Fitting a minibinder to a GIY-YIG nuclease family protein

How can a small helical protein grip a surface rich in arginine and histidine? Charged and polar groups give up their water on binding and need well-placed partners in return, while an exposed tryptophan offers a ring to pack against. This is the problem posed by a site on a GIY-YIG nuclease family protein from Caldilineaceae, approached here with an 87-residue minibinder. All structures and effects on binding come from computational modelling, and none has been measured.

Target sequence: MTAPHLPAAPGSYVLVLAAPAPATVTVGRLGEMEVAPGWYLYTGSALGGGGLAGRLRHHLRPVARPHWHIDYLRQVAVLRAIWYVVDTVRWEHGLASLLGRMAAPVPCAGFGASDCSCATHAFYRETEPACDELAALAASVQLPPLHCAALPGLGSPPLR

Starting binder: SPEAEMLRRRIKREVREAAADKLRDALDKLRRIIRKAERQGLITHAEAEALLNLLEDLLYAKAEEVDREDERRRREYIRRGGKPHNQ

In silico complex, binder last:
Amino acid sequence: MTAPHLPAAPGSYVLVLAAPAPATVTVGRLGEMEVAPGWYLYTGSALGGGGLAGRLRHHLRPVARPHWHIDYLRQVAVLRAIWYVVDTVRWEHGLASLLGRMAAPVPCAGFGASDCSCATHAFYRETEPACDELAALAASVQLPPLHCAALPGLGSPPLR
Amino acid sequence: SPEAEMLRRRIKREVREAAADKLRDALDKLRRIIRKAERQGLITHAEAEALLNLLEDLLYAKAEEVDREDERRRREYIRRGGKPHNQ
């Protein structure tokens, strides 16, 4: 089955990853992070020219050389779903706030966050997170409609 | 604005010149510069967001360029009779 079409529109996203076994990863300059078996949620924004399609195509590529913090986690965890909103407003910080209400921050301060008030943009829990859990939390804010795409529907060869 | 244009030129130059293993460092540095300029009133919030969007686009494209160059070098090594991969 071919992957679902991701829009070229600007937006913000959550990557949902499954870590099958315990591991320790070095996260660039942030140092070592203990990875427990379970589920990880990572949020970012794709507001530039390629939009969600371009950024998410990038995150779907195999990691050859890590460039971003998420690349280190992807060495030991498998991407299982992508949740996203379409909006020109940057929602990654708002999504981080909501994710903190359904999962614990990863034990690596500053993961995915550089110059913002968020402690982290990555979260952990033992049980598989559901997209409608995030949607229910978002009822208290003006989040645009949440879209939920599960893999392997997103594992097809990359297109432009 | 002239301040935003100056930052745009700096972003393009620093991304072009960034070392392949320092792309995240460049992202963090340039984000801080942009946000500081916004806090100081040198650029507007709208200008800061546009610069951040440009920065991210350029660095993600640079990362893919780095990966393509790495693969080209590996293929050239093999083509010149280098050892085929076996691990």

The binder meets the target mainly through its second and third helices. Each variant makes substitutions in the best design so far and is compared with it.

1. What does R24Q do in the binder's second helix? Prediction: binding is stronger. Arg24 packs against the target's Trp68 and His69 and hydrogen-bonds to His69. Gln24 keeps the packing and bonds to the His69 backbone. Elsewhere, binder Leu52 gains contact with target Arg90, while binder Arg31 loses its bond to target Ser114. A neutral amide may suit this basic surface better than another positive charge. R24Q is carried forward.

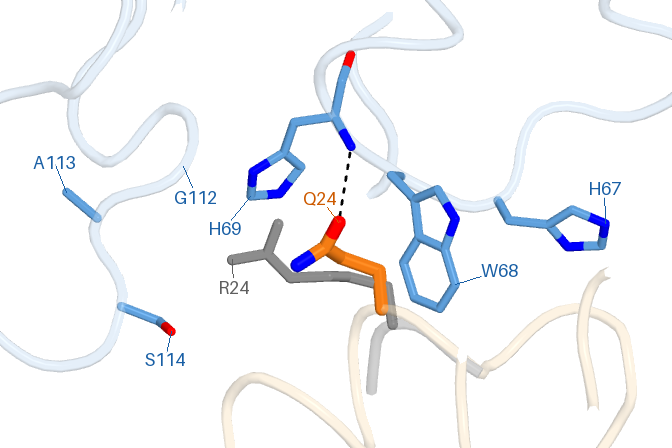
R24Q beside target His67, Trp68 and His69, with the old side chain gray, the new one orange and target residues blue. The close-ups each come from a single predicted structure, whose polar contacts are dashed; the text follows the consensus of the predictions, so the two can differ.

2. How does D67V fare in the third helix? Prediction: the modelled interface deteriorates sharply. Binder Asp67 forms a salt bridge with target Arg61 and a hydrogen bond with target His67. Valine can make neither and only grazes Arg61, probably leaving these polar groups poorly partnered.

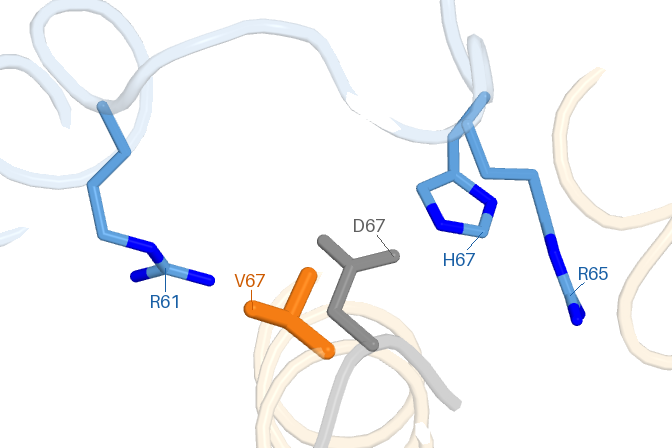
D67V with target Arg61, Arg65 and His67.

3. What follows from E56Q, which turns an acid into its amide? Prediction: the variant comes out behind. Binder Glu56 bridges the target's Arg55 and Arg90, though it also lies near the like-charged Glu92. Gln56 hydrogen-bonds to target Ser45 and Arg55 but forms neither salt bridge. Even with binder Asp57 now pairing with Arg55, a charge between the two arginines appears to be worth more.

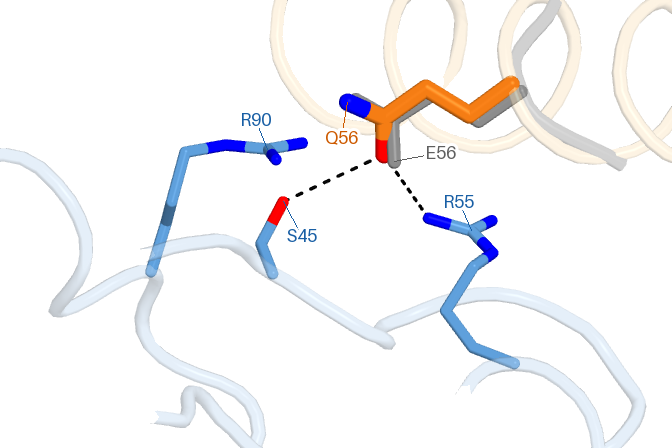
E56Q with target Ser45, Arg55 and Arg90.

4. What is the combined effect of L52I/Y60W/K83S? Prediction: binding is about the same. Ile52 rests on target Arg90 as leucine does, and Trp60 takes over tyrosine's packing against target Arg55, His58, His59 and Trp68. Binder position 83, in a loop, has no lasting contact either way. The site seems to accept either aromatic ring, but the best design so far is unchanged.

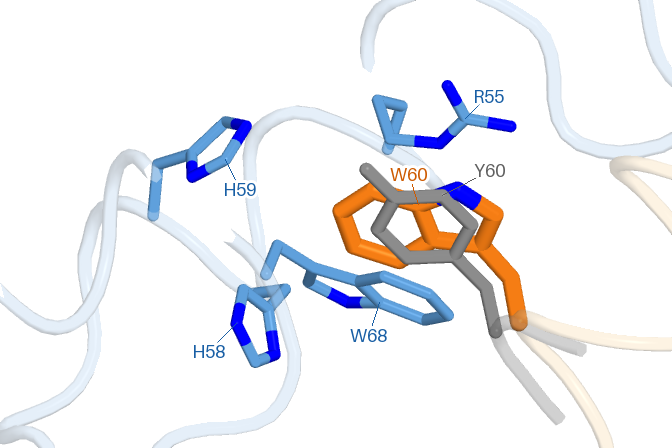
Y60W among target Arg55, His58, His59 and Trp68.

5. How does D25N/L27M/N53L compare? Prediction: it comes out roughly level and is not adopted. Asn25 still touches target Arg29 but gives up the salt bridge, and Met27 replaces leucine against target Trp68. Leu53 trades a hydrogen bond with target Arg90 for packing that extends from target Leu47 to Gly48. Either the lost polar contacts matter little or the new packing offsets them.

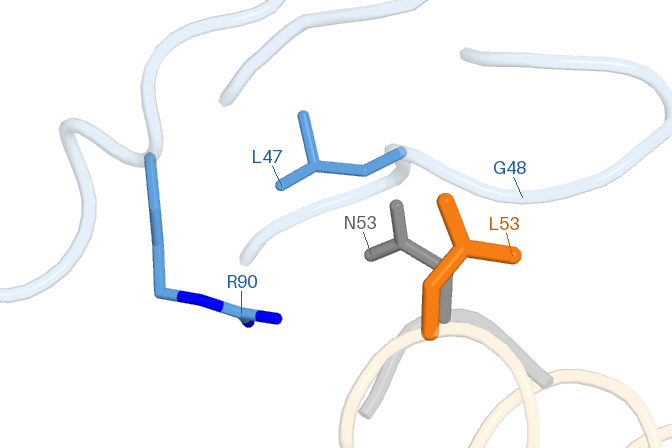
N53L with target Leu47, Gly48 and Arg90.

6. What happens with D67E, which lengthens the acid by one carbon? Prediction: binding is weaker. Binder Glu67 still hydrogen-bonds to target His67, but neither it nor binder Glu64 keeps a salt bridge to target Arg61. Together with the valine result, this suggests that the position needs both the carboxylate and aspartate's short reach.

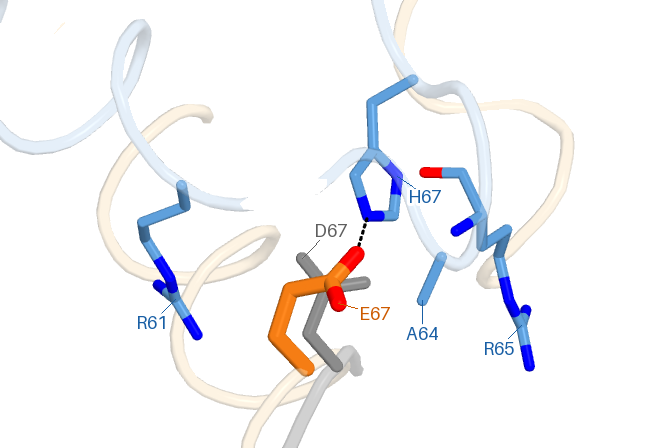
D67E with target Arg61, Arg65 and His67.

7. Where does Q24W/N53F/D57L lead? Prediction: the variant falls far behind, and the model cannot place it on the target with confidence. The original residues all make hydrogen bonds: Gln24 to the target's His69 backbone, Asn53 to its Arg90, and Asp57 to its Gly49 backbone. Larger hydrophobic groups may disrupt that fit, but their contacts are unknown and no single substitution can be blamed.

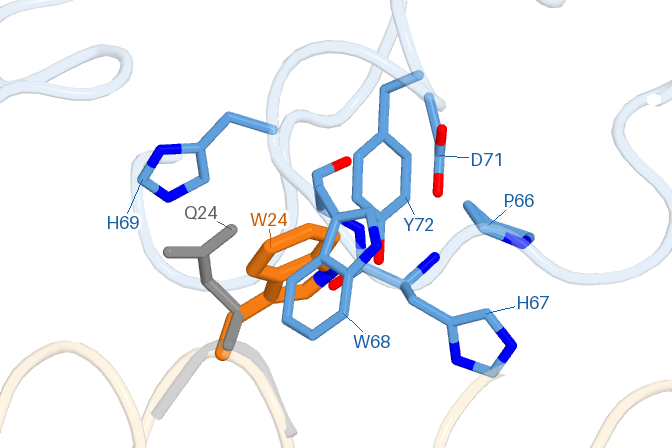
Q24W, with the variant laid onto the earlier design's pose, near target His67, Trp68, His69 and Tyr72.

8. What comes of S1N/A19G/K83S, all in binder loops? Prediction: the modelled interface improves. None of these positions touches the target consistently, before or after, so the contacts do not explain the gain. An indirect effect on the binder's shape is possible. All three substitutions are carried forward together.

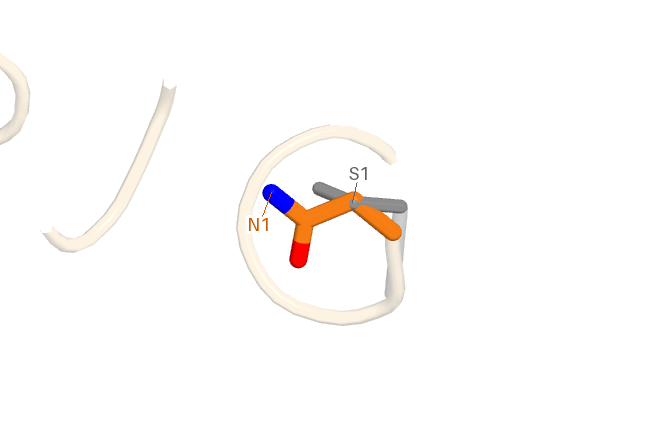
S1N, with no target residue close enough to be drawn.

9. Does Y77D, late in the third helix, alter the picture? Prediction: binding is essentially unchanged, and the substitution is not kept. Neither side chain holds a contact with the target. Binder Asp67 loses its salt bridge to target Arg61 without evident cost, so that bridge alone probably does not account for the preference for aspartate.

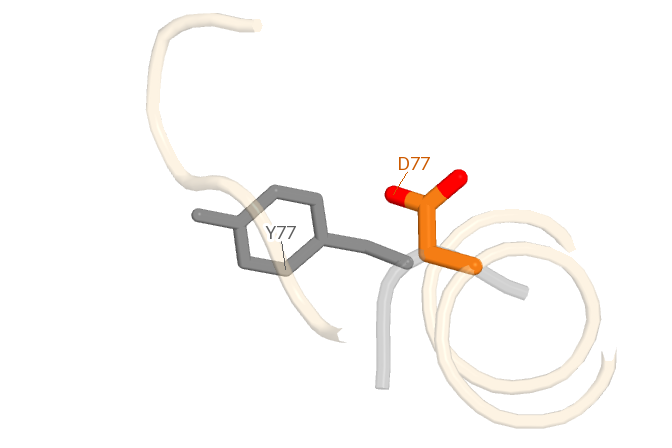
Y77D, with no target residue near enough to be shown.

10. How does the binder respond to Q24M/E49I/V66I? Prediction: binding weakens. Met24 packs on target Trp68 and His69 but lacks glutamine's hydrogen bond to the backbone. Ile49 gives up the salt bridge to target Arg90, while Ile66 packs on target Arg65 and His67 as valine does. The two lost polar contacts are plausible causes, though their effects cannot be separated.

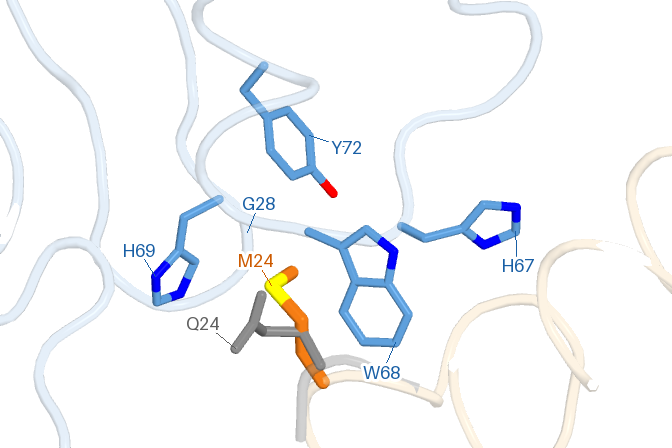
Q24M with target His67, Trp68, His69 and Tyr72.

11. What does G19E/D21E/D28T bring? Prediction: the modelled interface holds about steady, and the variant is set aside. Binder position 19 stays clear of the target, and position 21 only brushes target Arg65 with either acid. Thr28 keeps aspartate's packing on target Ser114 without its hydrogen bond. Binder Arg32 gains a bond to the Ser114 backbone, which may compensate.

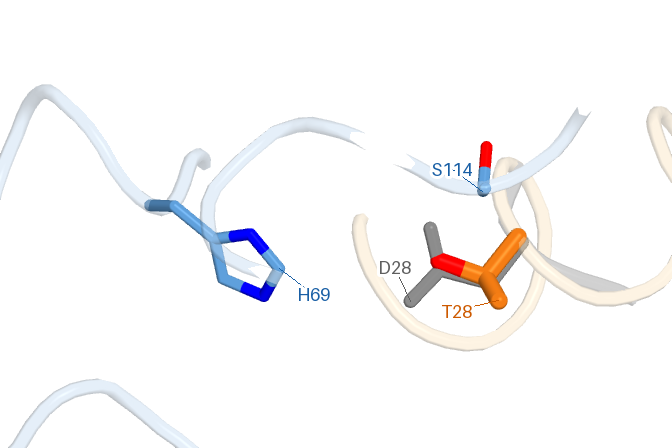
D28T with target His69 and Ser114.

12. What is the effect of A63R? Prediction: the modelled interface deteriorates. Binder Ala63 sits against target His67 and Trp68, with a backbone hydrogen bond to His67. Arginine adds packing on target His58 and a salt bridge to target Asp71, but the backbone bond disappears, as does the bridge from binder Asp67 to target Arg61. A small residue probably lets the helix sit closer, which may outweigh the added contacts.

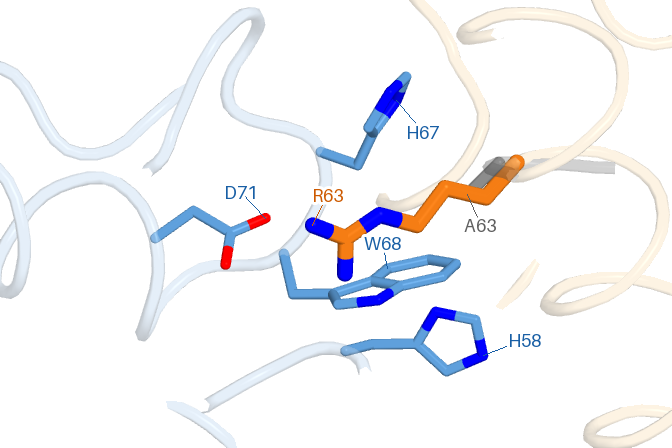
A63R with target His58, His67, Trp68 and Asp71.

13. How does L27P/D28E/D70N turn out? Prediction: binding is much weaker. Pro27 retains little of leucine's contact with target Trp68, Glu28 loses the hydrogen bond to target Ser114, and Asn70 loses the salt bridge to target Arg65. Binder Leu23 and Gln24 also come away from Trp68. Proline lacks the backbone NH that a helix relies on, so distortion of the second helix is a likely contributor, although it is not tested alone.

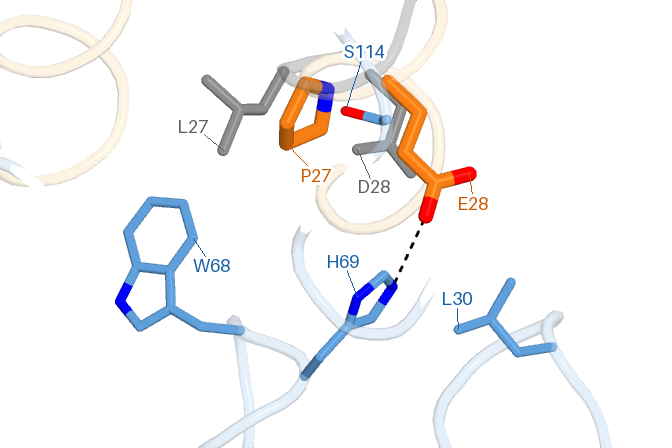
L27P and D28E with target Leu30, Trp68, His69 and Ser114.

14. What results from A20F/Q24N/R35Y? Prediction: the variant comes out behind. Phe20, like alanine, scarcely reaches target Arg65 and His67. Asn24 keeps glutamine's contacts and adds another hydrogen bond to target His69. Tyr35 bonds to target His93 but gives up arginine's salt bridge and packing with target Asp115, from which binder Arg31 also withdraws. Those losses may matter, but the contacts single out no cause.

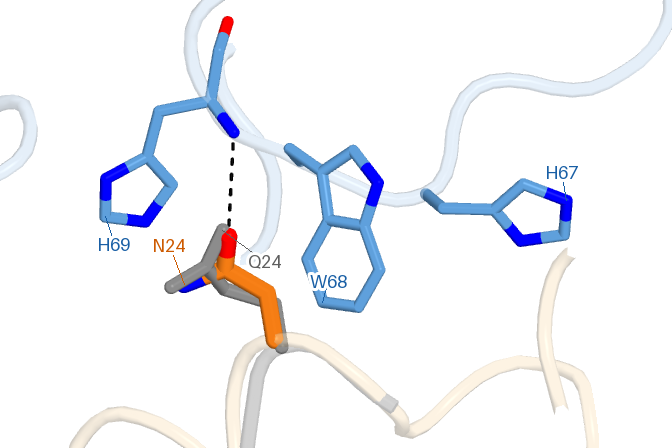
Q24N with target His67, Trp68 and His69.

15. How does D21E/Q24N/Y60R perform? Prediction: the modelled interface deteriorates greatly. Glu21 remains marginal, and Asn24 bonds to target His69, though no longer to its backbone. Arg60 reaches the target's Gly49 backbone but abandons tyrosine's packing on Arg55, His58 and Trp68, and puts a positive charge near target Arg55 and Arg57. The other two substitutions each appear in variants that fare less badly, making Y60R the leading suspect.

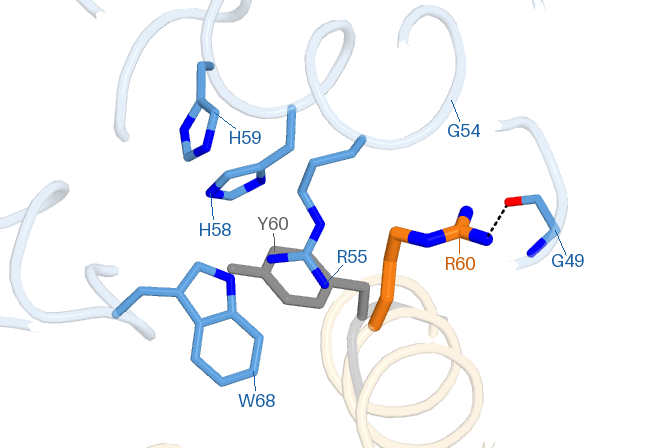
Y60R with target Gly49, Arg55, His58 and Trp68.

16. What does R35W/E56H/A63H do? Prediction: binding is far weaker. Trp35 packs on target Asp115 and Cys116 without the salt bridge, and His56 loses the bridges to both target Arg55 and Arg90. His63 hydrogen-bonds to target His58 and Trp68 but loses the backbone bond to His67. The result agrees with the single substitutions at 56 and 63, though each one's share is unknown.

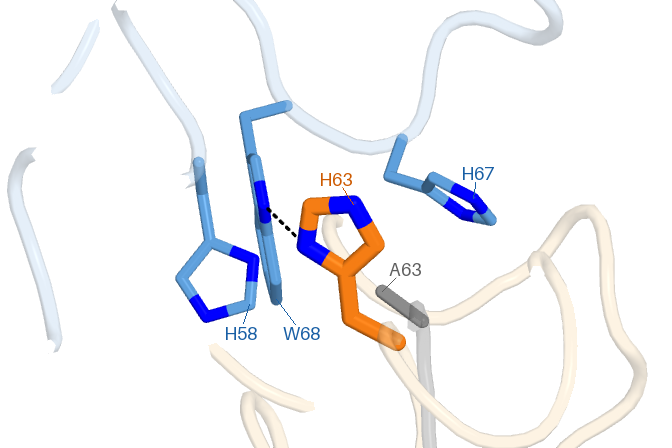
A63H with target His58, His67 and Trp68.

17. Does D21G make a difference? Prediction: the variant finishes about level and is not kept. Aspartate and glycine both make only glancing contact with target Arg65, suggesting that this binder loop position needs no particular side chain.

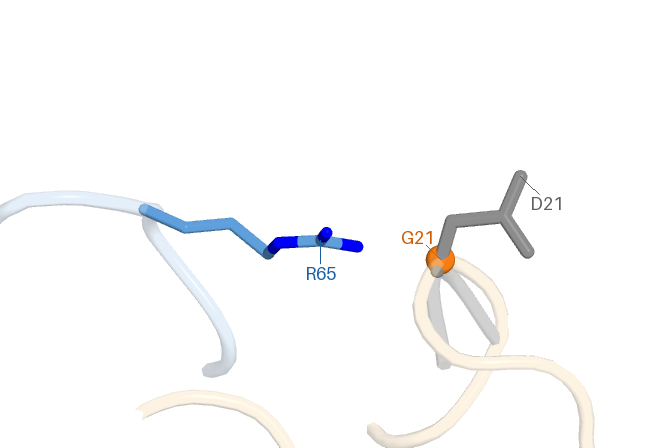
D21G with target Arg65.

The best design overall is variant 8, which carries S1N/A19G/R24Q/K83S. Its predicted binding is much stronger than the starting binder's, and its interface is modelled with confidence.

Final binder: NPEAEMLRRRIKREVREAGADKLQDALDKLRRIIRKAERQGLITHAEAEALLNLLEDLLYAKAEEVDREDERRRREYIRRGGSPHNQ

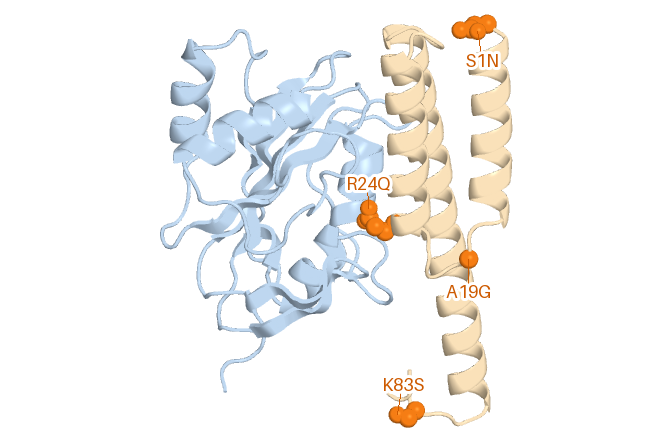
The final complex, with the target pale blue, the binder pale orange and the side chains that differ from the start as orange spheres.

What does this target want from a binder? The predictions favor acids facing its basic residues, most clearly binder Glu56 between target Arg55 and Arg90, and the short Asp67 beside target Arg61 and His67. Binder Glu49 and Asp70 add salt bridges to target Arg90 and Arg65, and binder Arg35 pairs with target Asp115, though these three are only altered alongside other substitutions.

Around target Trp68, the predictions favor a neutral glutamine at binder position 24, leucine or methionine at 27, an aromatic ring at 60 and a small alanine at 63. Binder positions 21 and 77 appear tolerant. The changes to avoid are removing the charge at 56, replacing aspartate at 67 and enlarging 63. On less direct evidence, so are arginine at 60, proline in the second helix, and large hydrophobic groups at 24, 53 and 57 together.